Target, a PqqD family protein from Croceicoccus: MASRTVVKISERYEASPIDDELLLIDVDTGKFFALKDVGLRIWDLLDTEDDLDGIARILCDEYEVAAQQARAGVEDFTASLVDAGFARFV

Starting antibody Fv, with its heavy chain (HC) and light chain (LC) each numbered sequentially: VH: QVQLVQSGAEVKKPGASVKVSCKASGYNFVSLNINWVRQAPRQGLEWMGMIIPLFNDARYAQKFKDRVTMTRDTSTSTVYMELSSLRSEDTAVYYCARGSVRKKNGAFDYWGQGTLVTVSS VL: DIVMTQTPLSLSVTPGQPASISCRSSESLLHSDGKTYLYWYLHKPGQPPQLLIYLVSNRFSGVPDRFSGSGSGTDFTLKISRVEAEDVGVYYCMQGLEKPATFGGGTKVEIK

The two are predicted to dock like this:
């Protein structure tokens, strides 16, 4: 429920667009994390929105999903980006 | 690379329920929806519903909405379809298929191998 | 629901000859975003359905160029320029414009 901000850690990955995906490649391990559809949208919104509440509000409108579901999905997905080392909480 | 692997065939009696699993690999599981499509003997393909794992948001065809539940487990990259109050006309092969999260982008690009559910007395 | 009607119900084709399958929708599949939400699948014996064509005319990855899709509005066609043995199966069109997604009744293609 707290207003959270998630920021990208640009030095930890290389980003490669492939068709309708964005491939994030860990510069240390070579493992990759493919972003597509709503996951890619969240990644892009990290650049323009102040916090997860802002991201969720946009997704609620764009995907016609309930606000609680949007906020939970954004929180879980961004946590997975943090766990993968591509982002951090601020 | 993308794979959807379904649970094995099931035989059920009328009135029972069945829960079919679909384990995804080779892509970011939560970012795309999983659709369920069935084919009864000598019949065509019928869409049952879909789940958006990122939002845990399931949407069902009207025909099934009172009997079907779709869930997911993000830790195992698996979706489940449970169909209750089974009847003999529910005998079919049930497929999971990956699709776009957007409501109007309905391509099903990768499909599971199918799960035969037989309902007989 | 949008009704999808396929013709013919079956085709028996001499190897190397062309085949043409028609699909008609009860409503236009053109969306205000300029895209037309029509898809083609092939269901081979013993395999799950596979995507052939998306958004009317785009071949999915790995689909041979002998398959082509065309059409607009409510009328669509899948063509196979030279039918081969591995093309045997049931072909389905599908609309993705509205939920529920709906399929045509299928067209069985076999070699004679």
């Amino acid at each position: 429920m707290a207003s959270r901000t998630v920021v990208k850690i640009s030095e930890r990955y290389e980003a490669s667009p492939i068709d309708d995906e964005l491939l994030l490649i860990d510069v240390d391990t070579g493992k990759f994390f493919a972003l597509k559809d709503v996951g890619l949208r969240i990644w892009d919104l990290l650049d323009t929105e102040d916090d997860l509440d802002g991201i969720a509000r946009i997704l609620c409108d764009e995907y016609e999903v309930a606000a609680q579901q949007a906020r939970a999905g954004v929180e879980d997905f961004t946590a997975s980006l943090v766990d993968a080392g591509f982002a951090r909480f601020v | 690379q993308v794979q959807l692997v379904q649970s094995g065939a099931e035989v059920k009696k009328p009135g029972a329920s069945v829960k079919v699993s679909c384990k995804a690999s080779g892509y970011n599981f939560v970012s795309l929806n999983i659709n369920w499509v069935r084919q009864a003997p000598r019949q065509g393909l019928e869409w049952m519903g879909m789940i958006i794992p990122l939002f845990n948001d399931a949407r069902y065809a009207q025909k099934f909405k009172d009997r079907v539940t779709m869930t997911r487990d993000t830790s195992t990259s698996t979706v489940y379809m449970e169909l209750s109050s089974l009847r003999s006309e529910d005998t079919a092969v049930y497929y999971c298929a990956r699709g776009s999260v957007r409501k109007k982008n309905g391509a099903f690009d990768y499909w599971g191998q199918g799960t035969l559910v037989t309902v007989s007395s | 629901d949008i009704v999808m009607t396929q013709t013919p119900l079956s085709l028996s084709v001499t190897p190397g000859q062309p085949a043409s399958i028609s699909c008609r929708s009860s409503e236009s599949l053109l969306h205000s975003d300029g895209k037309t939400y029509l898809y083609w699948y092939l269901h081979k014996p013993g395999q799950p359905p596979q995507l052939l064509i998306y958004l009317v005319s785009n071949r999915f990855s790995g689909v041979p160029d002998r398959f082509s899709g065309s059409g607009s509005g409510t009328d669509f066609t899948l063509k196979i320029s030279r039918v081969e043995a591995e093309d045997v199966g049931v072909y389905y069109c599908m609309q993705g414009l509205e939920k529920p997604a709906t399929f045509g009744g299928g067209t069985k293609v076999e070699i004679k």

All structures and outcomes here were computed rather than measured, with each effect inferred by comparing predicted interfaces.

HC N28Q/N56D/R59F ranked worse than the starting design. HC N28 had only grazed target F33, A34 and F77, while the HC N56 backbone had hydrogen-bonded to target Q69, and HC R59 had bonded to the backbone of target Y63 and E64. The mutant could not be placed reliably on the target. Phenylalanine cannot donate arginine's side-chain hydrogen bonds, a possible cause, but none of the changes was isolated.

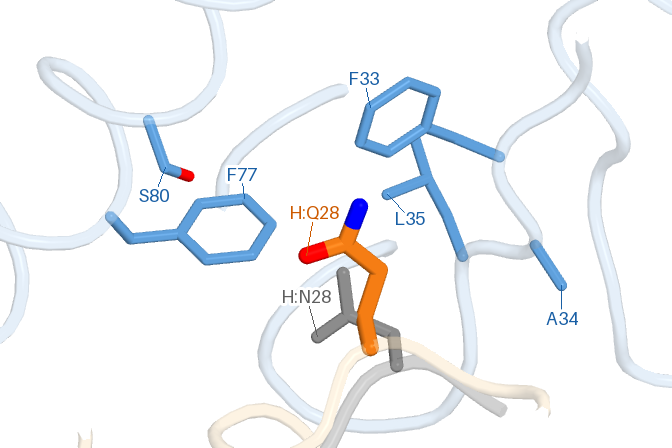
HC N28Q near target F33, A34, L35, F77 and S80, with the old side chain gray, the new one orange and the target blue. Each close-up shows one of several predicted models, with close polar atoms joined by dashes; the text goes by what most predictions agree on, which may be fewer bonds.

HC S100E gave a large predicted gain and became the running best. The serine had hydrogen-bonded to target D37. Glutamate gave up that bond and put a negative charge near target D20 and D37, both acidic loop residues. Such an arrangement would normally be repulsive, so the contacts did not explain the gain.

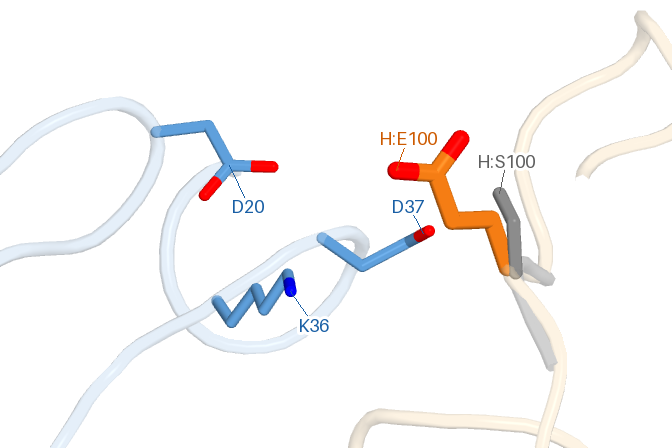
HC S100E beside target D20, K36 and D37.

HC R59Y ranked far worse than the running best. In CDR-H2, the arginine had donated hydrogen bonds to the backbone of target Y63 and E64, where a helix gives way to a loop. With tyrosine, the modelled complex was uncertain. A rigid ring probably could not reach those carbonyls as the long, flexible arginine had.

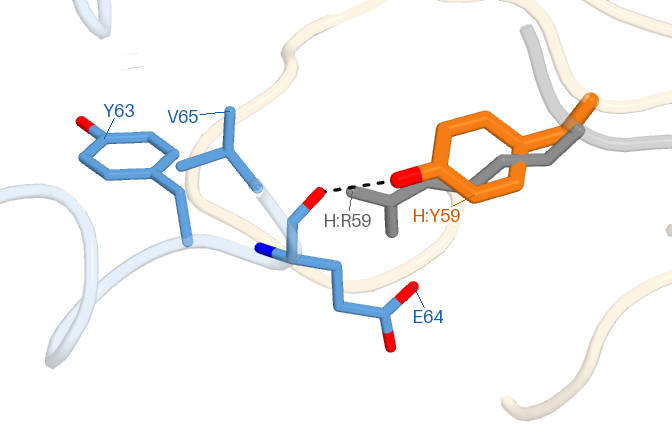
HC R59Y with target Y63, E64 and V65.

HC R102P, in CDR-H3, brought a large predicted loss. The arginine's backbone hydrogen bond to target D37 disappeared, and proline instead rested against target D37 and Y63. Proline has no backbone NH and restricts loop shape, either of which could have mattered. HC E100 also ceased to lie near target D37, but any relief of repulsion did not compensate.

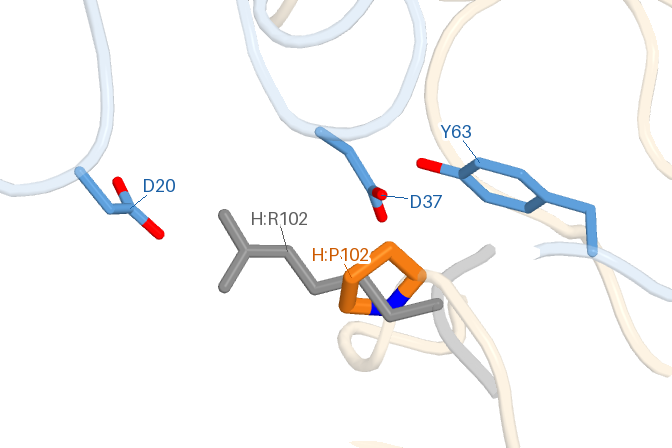
HC R102P near target D20, D37 and Y63.

With HC V101H, the design ranked worse. Valine had lain against target D37 and Y63 while its backbone bonded to D37. Histidine kept that bond and the Y63 contact, and added a hydrogen bond to the Y63 backbone. However, it lost the packing against D37, and HC K103 no longer leaned on target E64. The compact valine apparently fitted well enough to outweigh an extra polar contact.

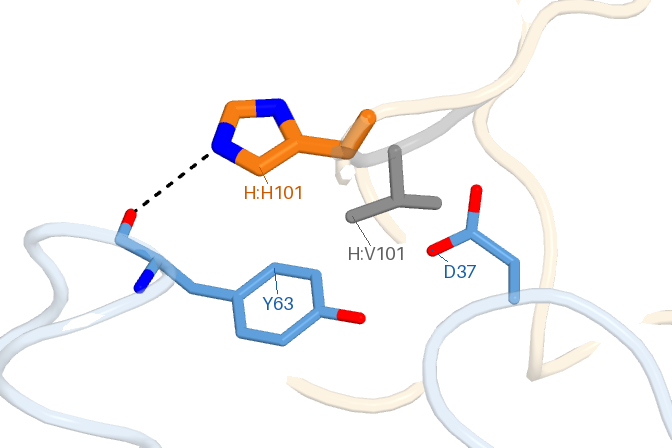
HC V101H alongside target D37 and Y63.

HC N28Y/S31T/E100D produced a large predicted loss. In CDR-H1, previously faint contacts became firmer: HC Y28 met target F33 and F77 and hydrogen-bonded to S80, while HC T31 sat against target G39 and F77. HC D100, like the glutamate, lay near target D20 and D37. Elsewhere, HC V30 lost target F77, HC L54 lost target I42 and HC K103 lost its packing against target E64. Those losses or the shorter acid could have been responsible.

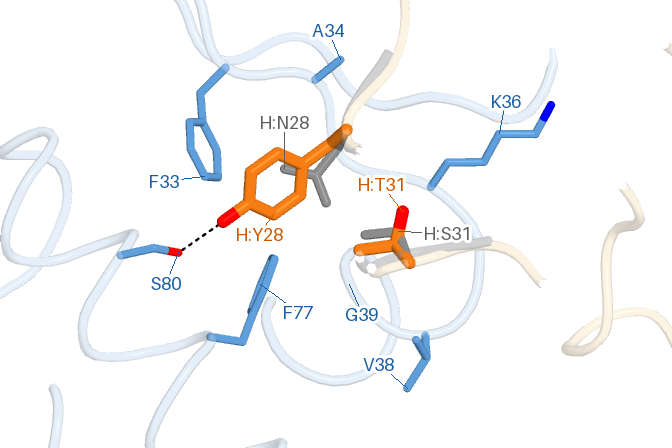
HC S31T and N28Y with target F33, G39, F77, S80 and their neighbours.

HC N33G ranked better and was carried forward with HC S100E. Neither asparagine nor glycine made a lasting target contact at this CDR-H1 position, so the contacts offered no explanation. Removing the side chain may have let the nearby loops settle more comfortably.

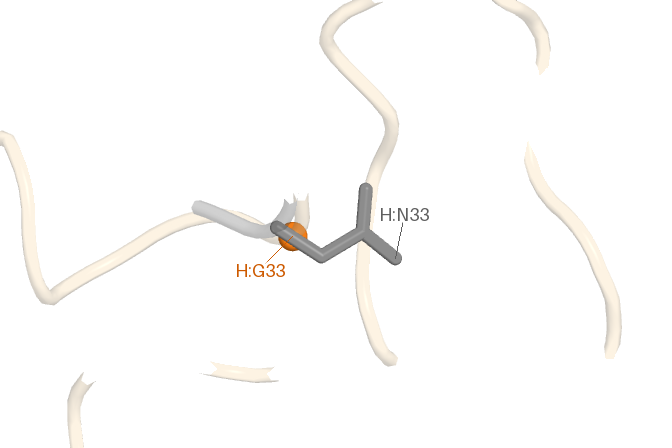
HC N33G, with no target residue close enough to be drawn.

The outcome for HC R98E was a predicted loss. The arginine, at the base of CDR-H3, had been close to the positive target K36, and glutamate turned that pairing into a salt bridge. HC Y27 also gained contact with target E21 and A34, and HC N28 with target F33. Meanwhile, HC L32 came away from target D37 and HC F55 from target Q69. The charge reversal seemed to shift the wider interface at a cost the salt bridge did not repay.

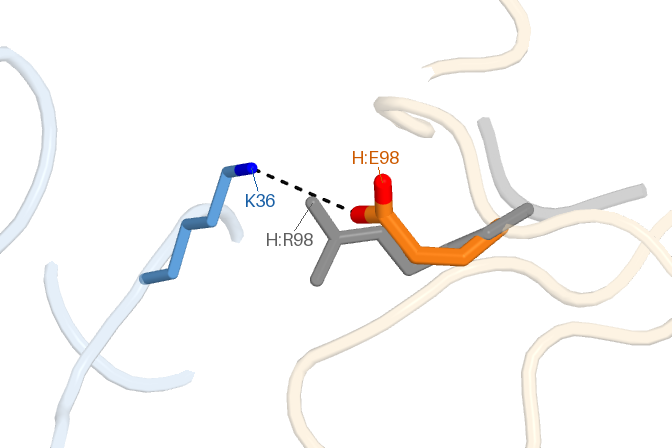
HC R98E next to target K36.

HC K103N left the ranking essentially unchanged and was not kept. The lysine had rested against target E64, whereas asparagine found no steady partner, and HC F55 lost its contact with target Q69. These contacts therefore appeared to contribute little in this background.

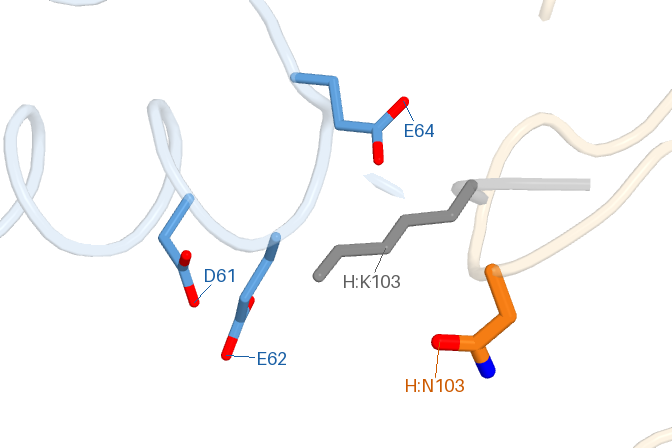
HC K103N near target D61, E62 and E64.

HC E100R ranked far worse. Glutamate had been sitting near target D20 and D37, so simple charge matching would have favored arginine, yet the mutant yielded no dependable binding geometry. The contacts left this unexplained, although the bulkier, positive side chain may have disturbed a CDR-H3 already rich in arginine and lysine.

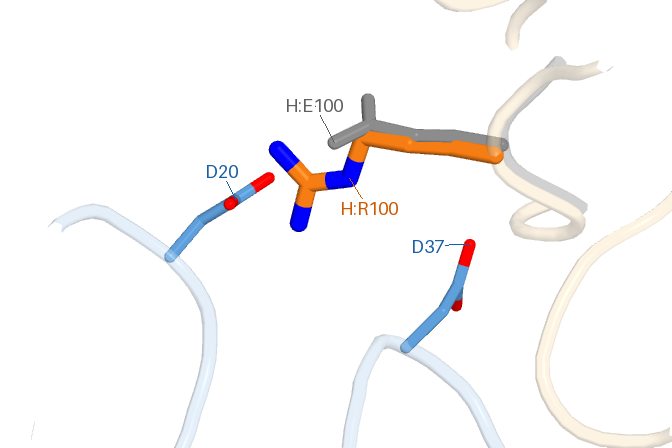
HC E100R with target D20 and D37.

HC S31L/L54V/R59V came out as a predicted loss. HC L31 exchanged the serine's backbone-to-backbone hydrogen bond with target V38 for packing against target L35, G39 and F77. The shorter HC V54 kept target V38 and G73 but no longer reached I42 or F77. HC V59 touched target E64 without the arginine's hydrogen bonds. HC D57 gained a bond to the target A66 backbone and contact with Q69, while HC V30 lost target F77 and HC N56 lost its bond to target Q69. Shortening the CDR-H2 side chains plausibly hurt, though the effects could not be separated.

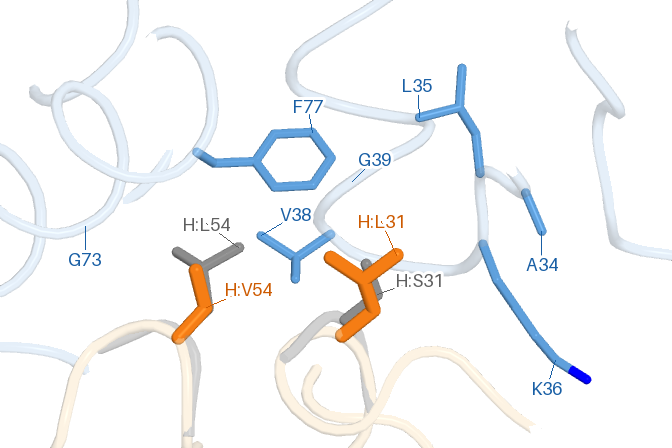
HC S31L and L54V among target residues including L35, V38, G39, G73 and F77.

A large predicted loss followed HC S31F/I34M/E100K. HC F31 covered target L35, V38, G39 and F77 but lacked the serine's backbone bond to V38. HC position 34 stayed out of contact, and HC K100 only skimmed target D37, where glutamate had been near both D20 and D37. HC F55 gained target G73, HC D57 gained target Q69, and HC R102 approached the positive target R41. HC V30 and L54 both lost target F77, and L54 also lost target I42. The new ring may have crowded its neighbours, and the lysine was also suspect given the result for HC E100R.

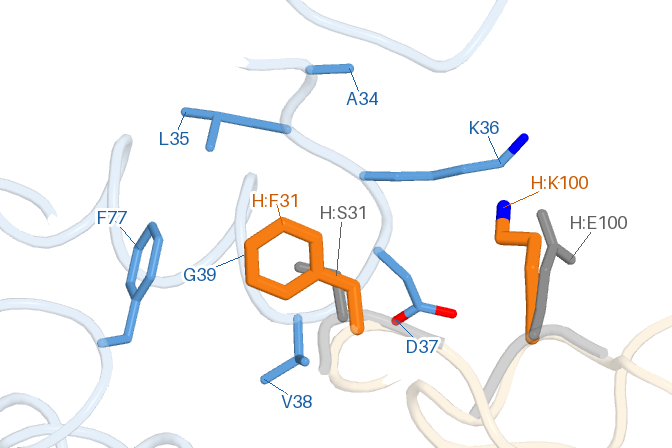
HC S31F and E100K with target residues including L35, D37, V38, G39 and F77.

HC N28W/S31Q/F55L ranked better, and all three changes joined the running best. Where asparagine had made only glancing contact, HC W28 spread across target strand residues F33 and L35 and helix residues F77, S80 and L81, a mostly hydrophobic surface suited to an indole ring. HC Q31 replaced the backbone bond to target V38 with hydrogen bonds to the backbone of target A34 and K36, and lay along L35, K36, G39 and F77. HC L55 retained target V38, Y63 and V65, gave up L59 and A70, and met Q69 through a backbone hydrogen bond instead of packing. HC R102 also settled against target R41 despite their like charges. This mutant alone could not apportion the gain.

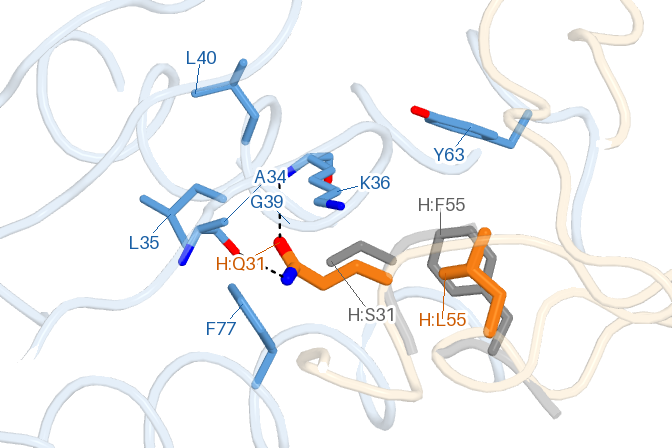
HC F55L and S31Q with target A34, L35, K36, G39, L40, Y63 and F77.

HC W28V/L32E/R59Y ranked far worse than the new running best. HC V28 abandoned the tryptophan's broad patch and merely brushed target A34. HC L32 had lain against target K36 and D37; glutamate kept the K36 contact and formed a salt bridge there, but brought its charge near D37. HC Y59 lost the bonds to target Y63 and E64 and made no stable contact, while HC D57 gained target Q69. HC R59Y had already been costly alone and probably contributed again.

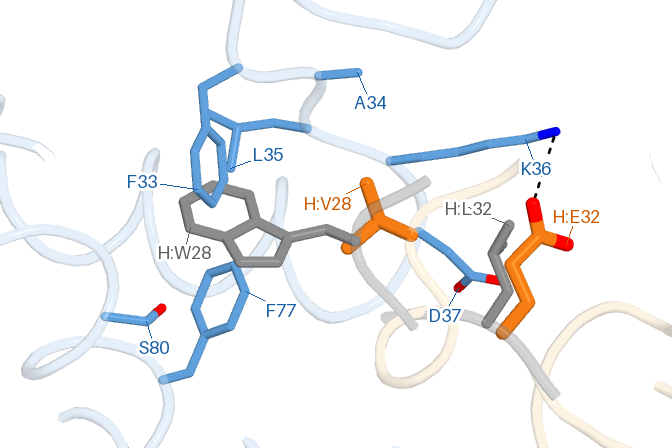
HC W28V and L32E near target F33, A34, L35, K36, D37, F77 and S80.

Reverting a single position with HC W28N gave a predicted loss. The tryptophan's packing across target F33, L35, F77, S80 and L81 shrank to faint contact with F33, A34 and F77, and HC E100 no longer lay close to target D37. This comparison isolated a benefit from tryptophan, most likely its burial of hydrophobic surface that a small amide could not cover.

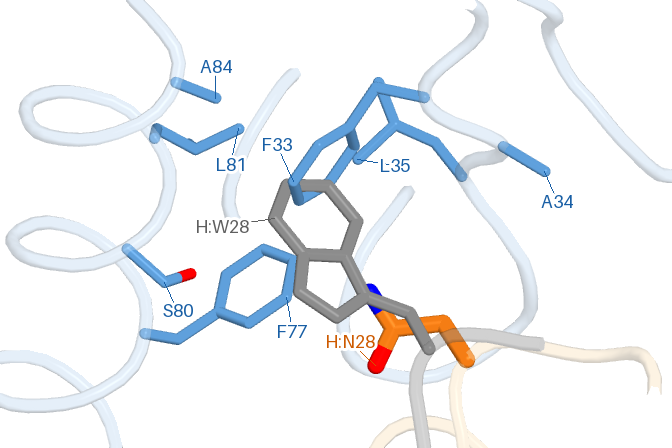
HC W28N facing target F33, A34, L35, F77, S80, L81 and A84.

HC D57I, in CDR-H2, ranked worse. Both side chains touched target V65, but with isoleucine present, HC L55 lost its own contact with that residue. The branched side chain may have displaced its neighbour, so that added hydrophobicity brought no better packing.

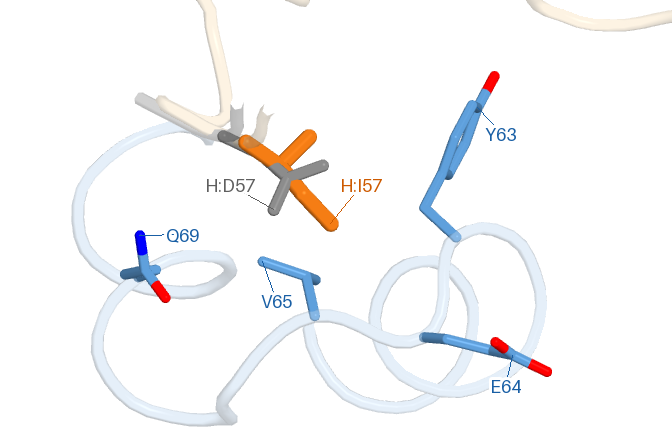
HC D57I beside target Y63, E64, V65 and Q69.

For HC L54H, the predicted loss was large. Leucine had nestled among target V38, I42, G73 and F77, a nonpolar site formed by helices. The histidine mutant could not be positioned with confidence, so its contacts were unknown. A flat, polar ring was probably a poor match for this site.

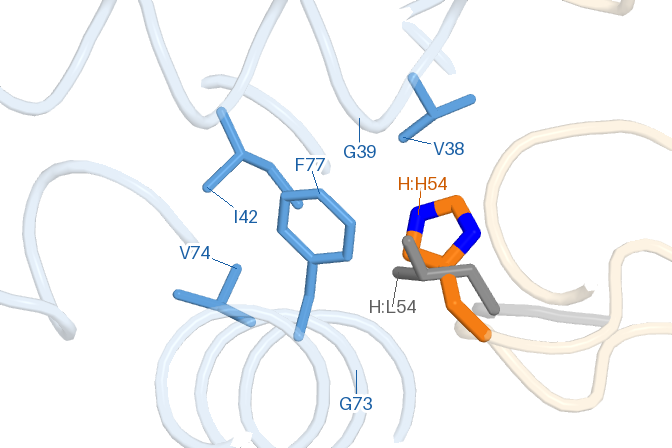
HC L54H with target V38, G39, I42, G73, V74 and F77.

HC I52V ranked about level with the running best, which kept its isoleucine. That residue had made only light contact with target V38 and Y63, and valine just reached V38. The position seemed peripheral enough to tolerate a slightly smaller side chain.

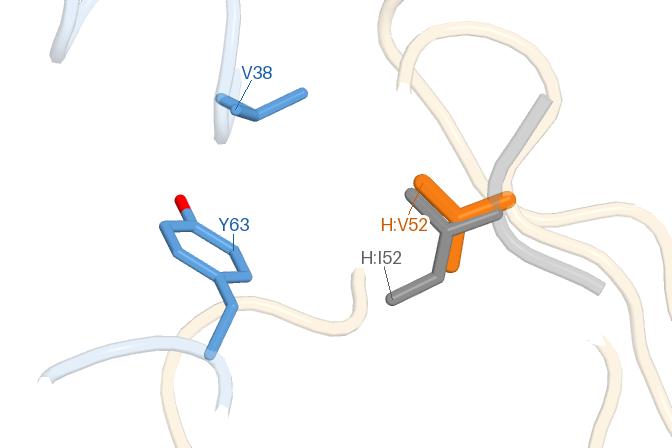
HC I52V near target V38 and Y63.

The best design overall carried HC N28W/S31Q/N33G/F55L/S100E with an unchanged LC. It ranked far better than the start, and its interface was predicted with confidence.

Its sequence: VH: QVQLVQSGAEVKKPGASVKVSCKASGYWFVQLGINWVRQAPRQGLEWMGMIIPLLNDARYAQKFKDRVTMTRDTSTSTVYMELSSLRSEDTAVYYCARGEVRKKNGAFDYWGQGTLVTVSS VL: DIVMTQTPLSLSVTPGQPASISCRSSESLLHSDGKTYLYWYLHKPGQPPQLLIYLVSNRFSGVPDRFSGSGSGTDFTLKISRVEAEDVGVYYCMQGLEKPATFGGGTKVEIK

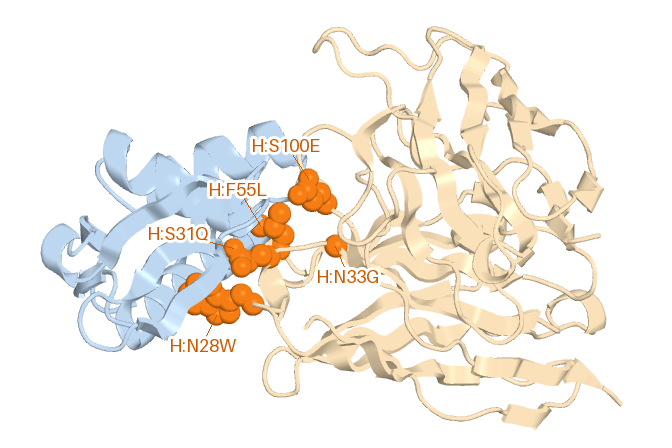
The whole final complex, with the target pale blue, the binder pale orange and the side chains that differ from the start as orange spheres.

Against this target, the predictions favored an HC interface built on hydrophobic packing and hydrogen bonds involving the backbone. The clearest preferences were a large aromatic at HC 28 over target F33, L35, F77 and L81; leucine at HC 54 among target V38, I42, G73 and F77; and arginine at HC 59 for the backbone of target Y63 and E64. In CDR-H3, they favored a compact valine at HC 101 and arginine over proline at HC 102, both with backbone bonds to target D37. Glutamate at HC 100 and glycine at HC 33 were preferred for reasons the contacts did not reveal. HC Q31 and L55 fitted the best design, though neither was tested alone, while HC 52 and 103 tolerated the changes tried.

The predictions disfavored histidine at HC 54 or 101, tyrosine at HC 59, isoleucine at HC 57 and a small side chain at HC 28. They also argued against choosing residues by charge matching alone, as at HC 98 and 100. New contacts tended not to pay when existing ones were displaced, particularly those of HC V30 and L54 around target F77.